An antibody Fv against a DUF2188 domain

The starting design was an antibody Fv set against the strands and loops of a DUF2188 domain-containing protein from unclassified Bacteroidota.

Target sequence: MSMRKFYTKKRGKSLASLAQQVEVAKFHVISGDSNWRVVSEGNVKAIKAFSTMEQAVTFAKVIAEKRTGEVVVHEDSGQIKDRITFTVAH

Starting design: VH: EVQLVESGGGLVQPGGSLRLSCAASGFTIRTTYIHWVRQAPGKGLEWVASILPIISLTYYADSVKGRFTISADTSKNTAYLQMNSLRAEDTAVYYCARDGYDEDESNGGMAYWGQGTLVTVSS VL: DIQMTQSPSSLSASVGDRVTITCRASQSDIDAVAWYQQKPGKAPKLLIYSATSLQSGVPSRFSGSRSGTDFTLTISSLQPEDFATYYCQQGQKAPLTFGQGTKVEIK

The two are predicted to dock like this:
């Protein structure tokens, strides 16, 4: 049995275990009637609205990066188009 | 001309189930928050649940988690509250509500309310 | 969870009086505070949203203000139709929470 695999897994697991103790901030980019909105999970009020998806995604990435969170980008249909996860950098 | 109409209230025994409907007109529910708020006789307002239908994002009060389910059928422009394992303390008028119209975002105020539907949980 | 502590629980006032109702949020990053009026047998009516914004169709004698975590509804000159129960509410973070209400009685 390889001790290197378990050792590497333990280090990654330990970092992941610490991340699991912190609720991950999720931000959704969704279409509105004539705009694009950033919505935070746990916040019912939309954070901010933008005229384009690209503007909303750019904003959501900024706040998600600061909070080591996640951006979920939705198509107009509601289906997930993209998922952008910010993790602890090495 | 935004309207919300609740229905499905009535008398039910403890441990029973009931499904409330919130039929919306004058807007699409798909891209806005829909809330259920209840008021027990002679008491204040209590938030129960919310849904953002486009992504099925749901929130519940602790008092109803595991017993109540909020859902939406966007093709019928209708939200629902499925209430299971009902208790006497669930007796209330149940309102559905929508956040205020804002050209670019929800403002967090519930600007539109239905008339309410009475749920009575009694032996 | 965010508590909205509303005071007073009731008050009596005369027509023409200035009335102030206060609500304190338990956390400092809350800005989506709404005020509602409710009359017996009726659904609540939104008066103020986002702490200070007057809802369309609401008389200008109603106003909202904020100082830190303290939110205030003011009726500058109370009218006979203003007797009601008033609720504050934070509509920002789930679980959404209401204050316990303030009953305004007109002498």
């Amino acid at each position: 049995m390889s001790m290197r695999k378990f050792y590497t897994k333990k280090r990654g697991k330990s970092l992941a275990s610490l991340a699991q103790q912190v609720e991950v901030a999720k931000f959704h980019v969704i279409s509105g009637d004539s705009n694009w909105r950033v919505v935070s999970e746990g916040n019912v009020k939309a954070i901010k609205a933008f005229s384009t998806m690209e503007q909303a995604v750019t904003f959501a990435k900024v706040i998600a990066e600061k909070r080591t969170g996640e951006v979920v980008v939705h198509e107009d249909s509601g289906q997930i188009k993209d998922r952008i996860t910010f993790t602890v950098a090495h | 001309e935004v309207q919300l109409v609740e229905s499905g209230g009535g008398l039910v025994q403890p441990g029973g189930s009931l499904r409330l409907s919130c039929a919306a007109s004058g807007f699409t529910i798909r891209t806005t928050y829909i809330h259920w708020v209840r008021q027990a006789p002679g008491k204040g307002l209590e938030w129960v649940a919310s849904i953002l239908p486009i992504i099925s994002l749901t929130y519940y009060a602790d008092s109803v988690k595991g017993r109540f389910t909020i859902s939406a059928d966007t093709s019928k422009n209708t939200a629902y509250l499925q209430m299971n394992s009902l208790r006497a303390e669930d007796t209330a008028v149940y309102y559905c509500a929508r956040d205020g119209y804002d050209e670019d975002e929800s403002n967090g105020g519930m600007a539109y309310w239905g008339q309410g539907t009475l749920v009575t949980v009694s032996s | 969870d965010i508590q909205m502590t509303q005071s007073p629980s009731s008050l009596s006032a005369s027509v023409g009086d200035r009335v102030t109702i206060t609500c304190r949020a338990s956390q400092s990053d809350i800005d989506a505070v709404a005020w509602y009026q409710q009359k017996p047998g009726k659904a609540p009516k939104l008066l103020i949203y986002s702490a200070t914004s007057l809802q369309s169709g609401v008389p200008s004698r109603f106003s909202g203000s904020r100082s830190g975590t303290d939110f205030t509804l003011t009726i500058s000159s109370l009218q006979p139709e203003d007797f009601a129960t008033y609720y504050c509410q934070q509509g920002q973070k789930a679980p959404l929470t209401f204050g316990q209400g303030t009953k305004v009685e007109i002498k």

Numbering runs sequentially along each chain rather than by an antibody scheme. Every structure here was predicted, and every effect reflects a computed assessment of the interface, not a measurement.

In CDR-H1, heavy R30 and T31 hydrogen-bonded to target D76, D33 and R37. Heavy I55 rested on target H28, I30 and H74, and heavy L57 on target E41. Heavy Y33, heavy Y59 and light L96 gathered around target V44, while light Q92 and A94 bonded backbone to backbone with that target loop. Light D31 formed a salt bridge with target K45. This design was the first lead.

Trial 1 made heavy Y59Q + light D31Q, and the modelled interface deteriorated sharply. The tyrosine had lain against target G42 and V44, hydrogen-bonding to the G42 backbone, and the aspartate had paired with target K45. Glutamine offers neither a ring nor a charge, but the variant could not be placed reliably, so the cause stayed unresolved.

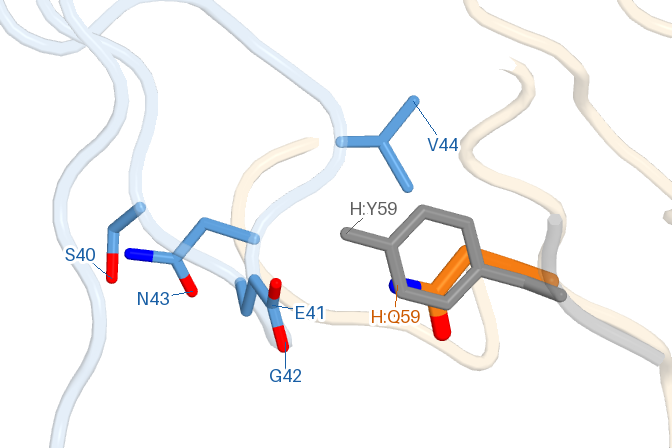
Heavy Y59Q beside target S40 to V44, with the old side chain gray, the new one orange and the target's residues blue. Each close-up shows one of several predicted models, with close polar atoms joined by dashes; a bond that most other predictions lack is treated as absent in the text.

Trial 2, heavy I55Q + light D31Q, also brought a large deterioration. Again no dependable binding mode emerged. A polar amide may be a poor replacement for isoleucine against target H28, I30 and H74, although both trials shared light D31Q, which could have contributed to each result.

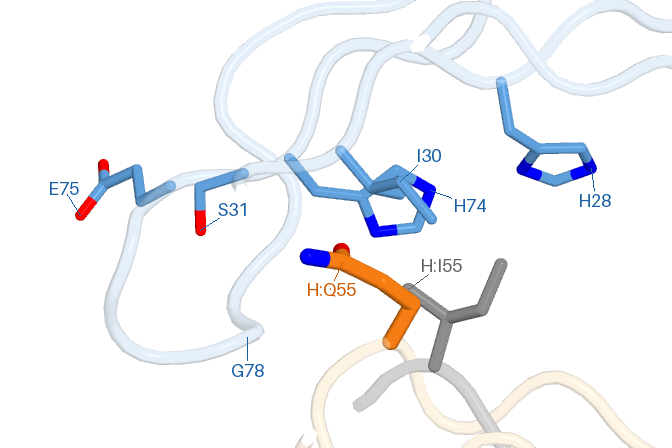
Heavy I55Q near target H28, I30 and H74.

With heavy T31K + G108N in trial 3, the modelled interface improved. Lysine gave up threonine's hydrogen bond to target D33 but kept the backbone bond to target R37. It also hydrogen-bonded to target S31 and the G32 backbone and formed a salt bridge with target D76, as heavy R30 now did too. The asparagine settled against target K45, which glycine had only grazed. A long, positive side chain plausibly suited this acidic edge, and both substitutions entered the current lead.

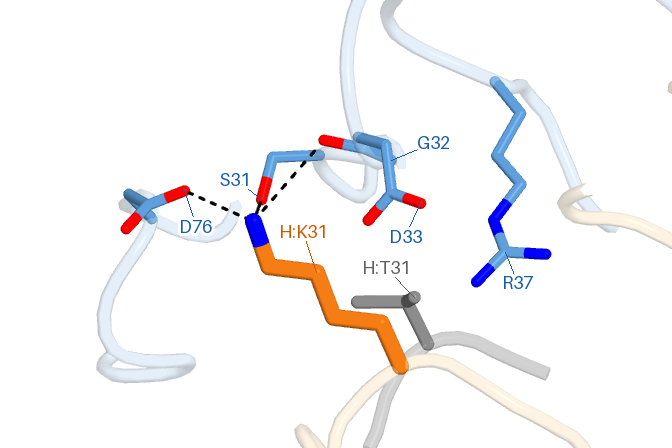
Heavy T31K among target S31, G32, D33, R37 and D76.

Trial 4 tried heavy L52F + light D31N, and the modelled interface deteriorated badly. Phenylalanine pressed on target I30 and R37, which leucine had scarcely reached. Asparagine hydrogen-bonded to target K45, by now only a marginal partner for the aspartate. These look like gains and do not explain the result, though heavy K31 exchanged its bond to the target G32 backbone for one to the S31 backbone, perhaps a sign of crowding.

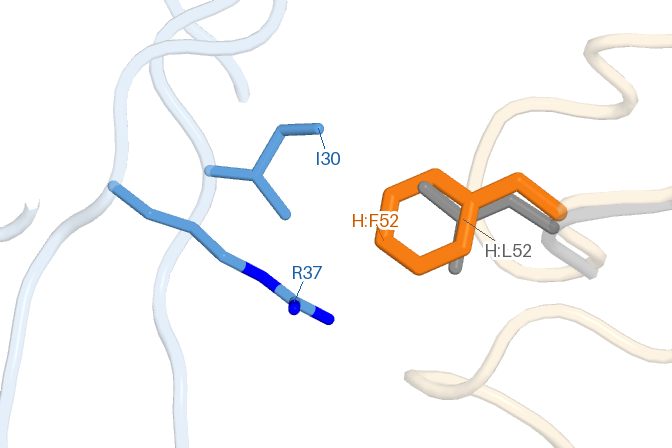
Heavy L52F next to target I30 and R37.

Heavy D102E + light D31T, in trial 5, left the modelled interface essentially unchanged. Glutamate touched target D33 but kept a negative charge beside it, just as aspartate had. Threonine made no lasting contact, suggesting that light D31 was dispensable in the current lead, which stayed as it was.

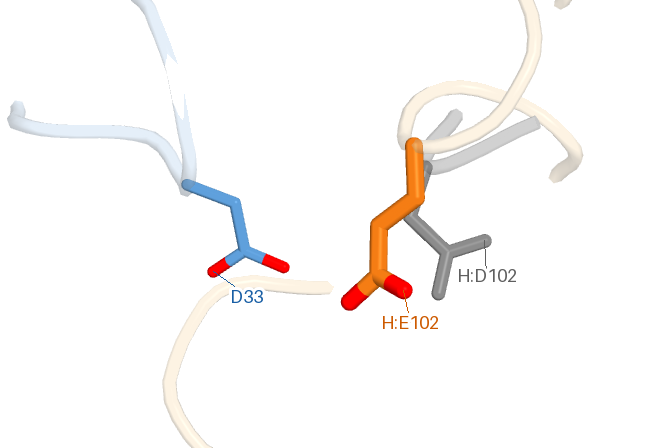
Heavy D102E beside target D33.

In trial 6, heavy Y59T + D102Y, the modelled interface again held level. Threonine surrendered the contacts with target G42 and only brushed target V44. Meanwhile the new tyrosine lay against target D33 without the charge repulsion, and heavy L52 closed on target I30. Losses and gains may have cancelled, or neither position mattered much. The pair was not kept.

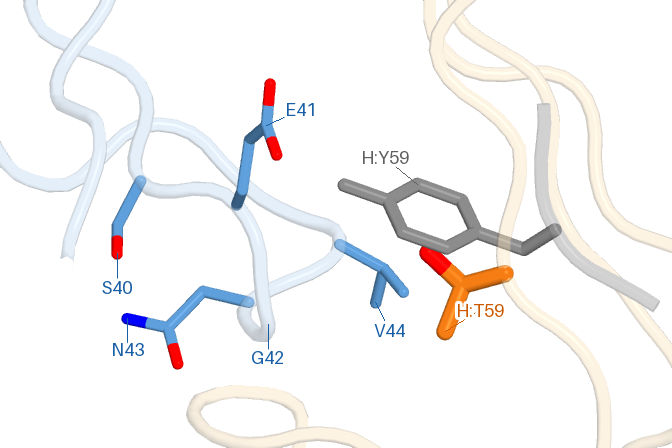
Heavy Y59T alongside target S40 to V44.

Trial 7 introduced heavy L52M + E105G, and the modelled interface deteriorated. Methionine made firmer contact with target I30 than leucine had, but glycine dropped the glutamate's hydrogen bond to target N35. Heavy Y101 lost its bond to that asparagine too, and heavy K31 let go of target G32. Glycine may have loosened CDR-H3, although both replacements for heavy L52 had now coincided with a disturbed heavy K31.

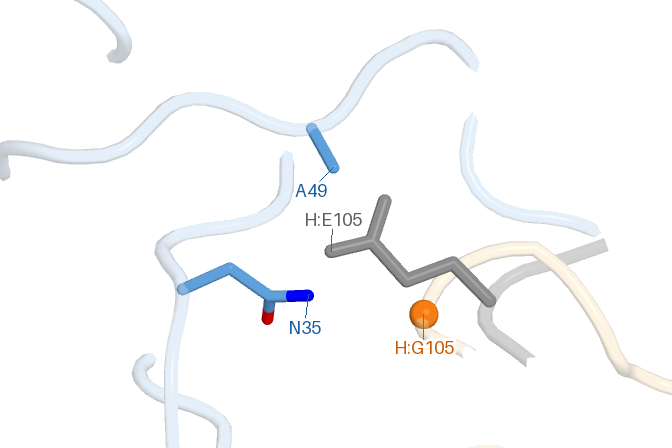
Heavy E105G with target N35 and A49.

The modelled interface improved in trial 8, with heavy Y33F + N108G. Phenylalanine sat on target V44 as tyrosine had, and the restored glycine gave up the contact with target K45. Around them, heavy H35 reached target V44 and heavy Y59 extended to target N43. Heavy D102 no longer lay close to target D33, while heavy Y101 and E105 released target N35. Shedding the hydroxyl may have allowed a snugger fit around the valine, though the reversal could also have helped. This became the current lead, with heavy K31 and F33 as its only differences from the start.

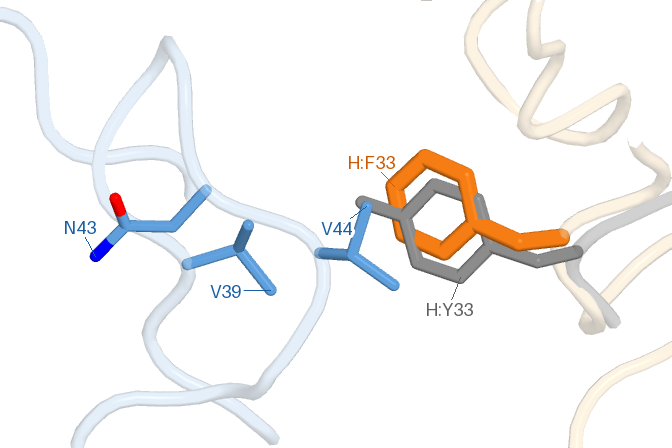
Heavy Y33F near target V39, N43 and V44.

Trial 9 paired heavy F33Y + D104V, and the modelled interface deteriorated. The returning tyrosine still met target V44, but the new contacts of heavy H35 and Y59 disappeared. The aspartate had hydrogen-bonded to target D33, S34 and R37, despite sharing a charge with D33, whereas valine only skimmed target N35, R37 and A49. Either the hydroxyl or the loss of those bonds without a replacement could have been responsible.

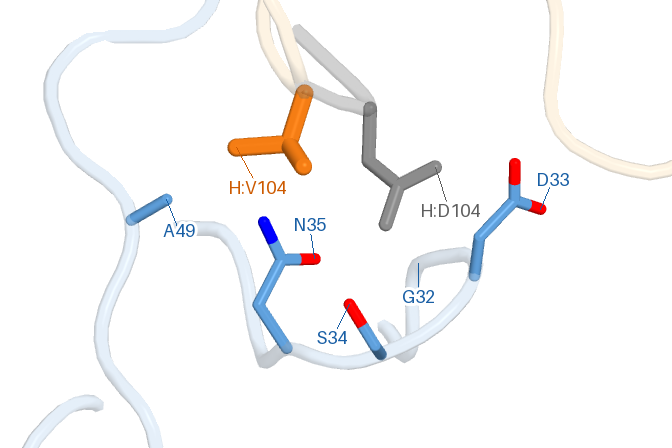
Heavy D104V with target G32 to N35 and A49.

A steep deterioration followed heavy I55T + light L96I in trial 10. Threonine kept target H28 and H74 but lost target I30. Isoleucine stayed on target V44, as leucine had, yet heavy H35 slipped off that valine and heavy K31 left target G32. The smaller, more polar threonine probably covered the strand surface less well, though the different branching of light I96 may have mattered too.

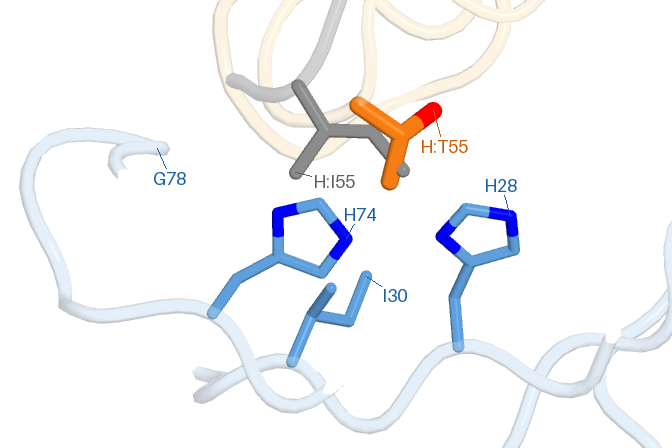
Heavy I55T facing target H28, I30, H74 and G78.

For trial 11 the substitutions were heavy L57R + Y101M, and the modelled interface deteriorated greatly. Arginine preserved leucine's contact with target E41 and added a salt bridge, while methionine lost the tyrosine's faint touch on target R37. However, heavy H35 parted from target V44, and heavy Y59 from target N43. An exposed salt bridge often gains little, because water already satisfies both charges, and this one may have come at the expense of the neighbouring fit.

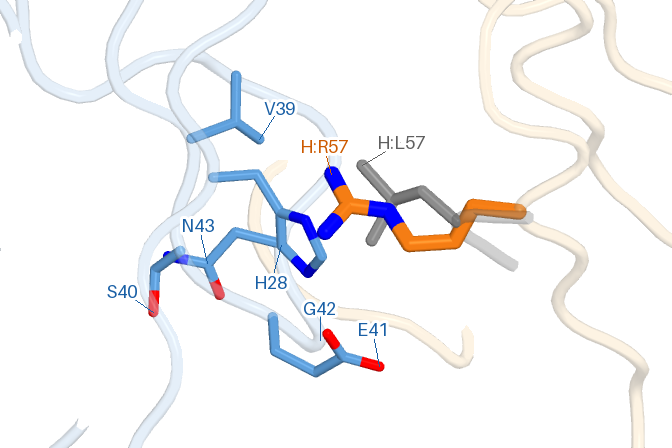
Heavy L57R with target H28 and V39 to N43.

Trial 12, heavy K31S + I55K, made the modelled interface deteriorate severely. The prediction settled on no trustworthy arrangement. Serine is presumably too short to bridge to target D76 as lysine had, and the new lysine put a charge where isoleucine had covered target H28, I30 and H74. Either could have been enough.

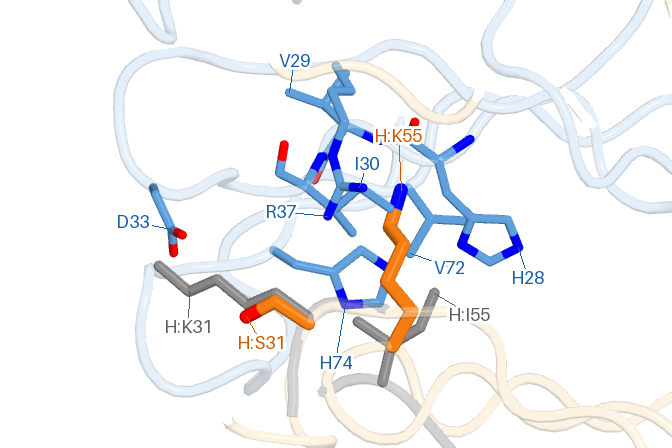
Heavy K31S + I55K laid onto the earlier design's pose, near target H28, I30, D33, R37 and H74.

Heavy D99S + D104Y came in trial 13, and the modelled interface improved. Serine, like the aspartate before it, had only a glancing contact with target V44. Tyrosine abandoned the hydrogen bonds around target D33 and lay on target A49 instead. Valine had also removed the repulsion from target D33, so the ring's longer reach may have been the difference, or else the loss of charge at heavy 99. Both substitutions joined the current lead.

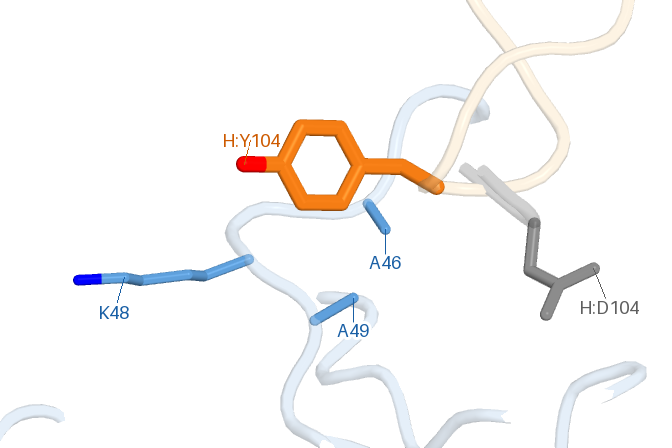
Heavy D104Y with target A46, K48 and A49, the old binder laid onto the new pose.

Trial 14 turned to light K93Q + L96F, and the modelled interface deteriorated heavily. Glutamine stayed as peripheral to target G42 and N43 as lysine had been. Phenylalanine spread from target V44 onto N43, and heavy N107 met target K45, but the backbone hydrogen bonds from light Q92 to target V44 and from heavy E103 to target N35 were lost. The bulkier ring may have wedged the backbones apart.

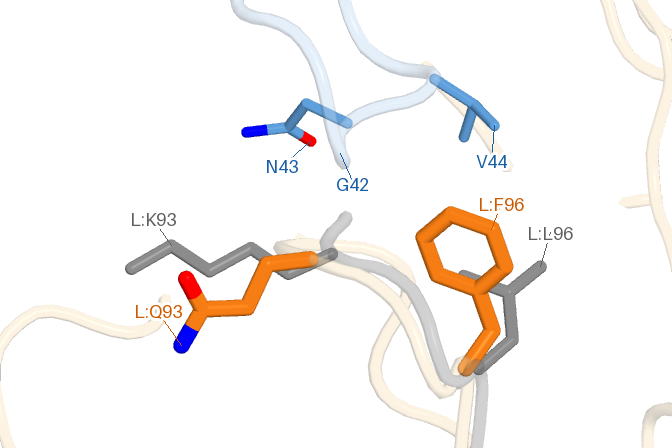
Light L96F + K93Q beside target G42, N43 and V44.

After heavy K31P + H35N in trial 15, the deterioration was again large. Proline retained the contact with target G32 and the backbone bond to target R37, but none of lysine's other bonds, including the bridge to target D76. Asparagine hardly reached target V44, where histidine had rested. The binder shifted, bringing heavy F33 onto target V39 and K45 while heavy E103 and Y104 lost their partners. The new packing apparently did not make up for those losses.

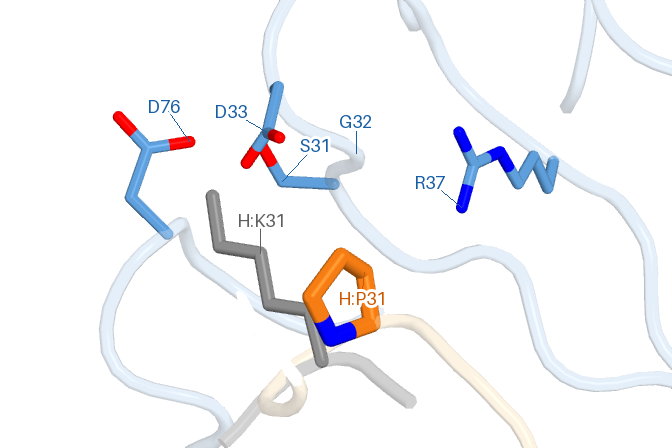
Heavy K31P among target S31, G32, D33, R37 and D76.

Trial 16 combined heavy L57K + E105H, and the modelled interface deteriorated markedly. Lysine added a salt bridge to leucine's contact with target E41, and histidine found target A46 where glutamate had had no stable partner. Yet heavy H35 and Y59 lost the same contacts as with arginine, which suggests that a long, charged side chain at heavy 57 unsettled the fit around this loop.

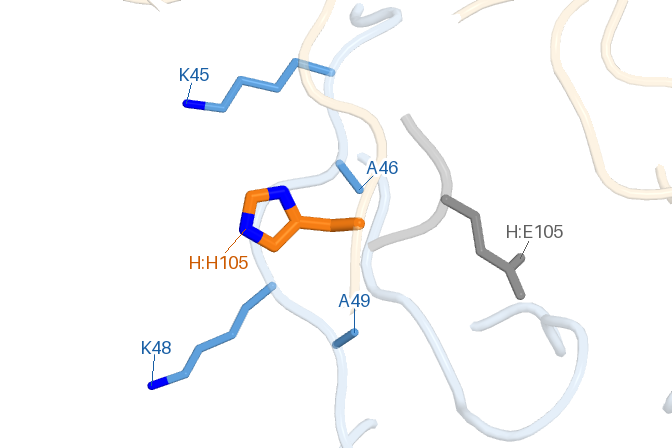
Heavy E105H with target K45, A46, K48 and A49, the old binder laid onto the new pose.

The best design overall was the one from trial 13, carrying heavy T31K + Y33F + D99S + D104Y. Its modelled interface was confidently predicted and greatly improved over the start.

Final design: VH: EVQLVESGGGLVQPGGSLRLSCAASGFTIRKTFIHWVRQAPGKGLEWVASILPIISLTYYADSVKGRFTISADTSKNTAYLQMNSLRAEDTAVYYCARSGYDEYESNGGMAYWGQGTLVTVSS VL: DIQMTQSPSSLSASVGDRVTITCRASQSDIDAVAWYQQKPGKAPKLLIYSATSLQSGVPSRFSGSRSGTDFTLTISSLQPEDFATYYCQQGQKAPLTFGQGTKVEIK

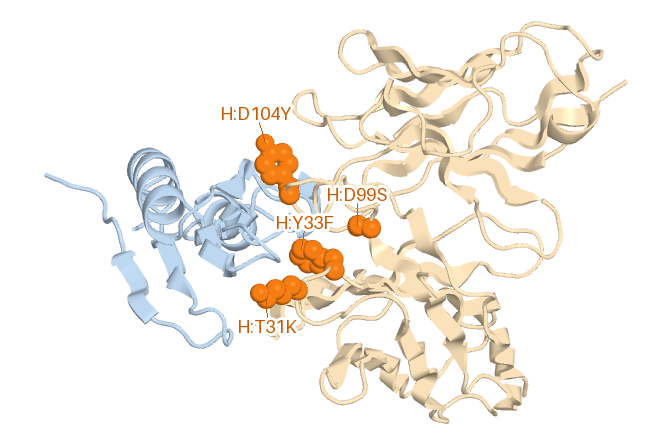
The whole final complex, with the target pale blue, the binder pale orange and the side chains that differ from the start as orange spheres.

So what did this target want? Substitutions came in pairs, so individual preferences remain inferences. The predictions favored long, positive side chains at heavy 30 and 31, facing target D76. They favored a close fit around target V44 from heavy F33, heavy H35 and light L96, with light Q92 and A94 holding the loop's backbone. Heavy Y59 added to that fit, though it was replaceable in one pairing. Hydrophobic isoleucine suited heavy 55, over target H28, I30 and H74, and in CDR-H3 an aromatic at heavy 104, reaching target A49, was favored together with serine at heavy 99.

The predictions disfavored variants with polar or charged residues at heavy 55, short ones at heavy 31, or replacements for the leucines at heavy 52 and light 96. They also disfavored those with a positive charge at heavy 57, even though it paired with target E41. An added contact was a poor guide when the existing fit loosened around it.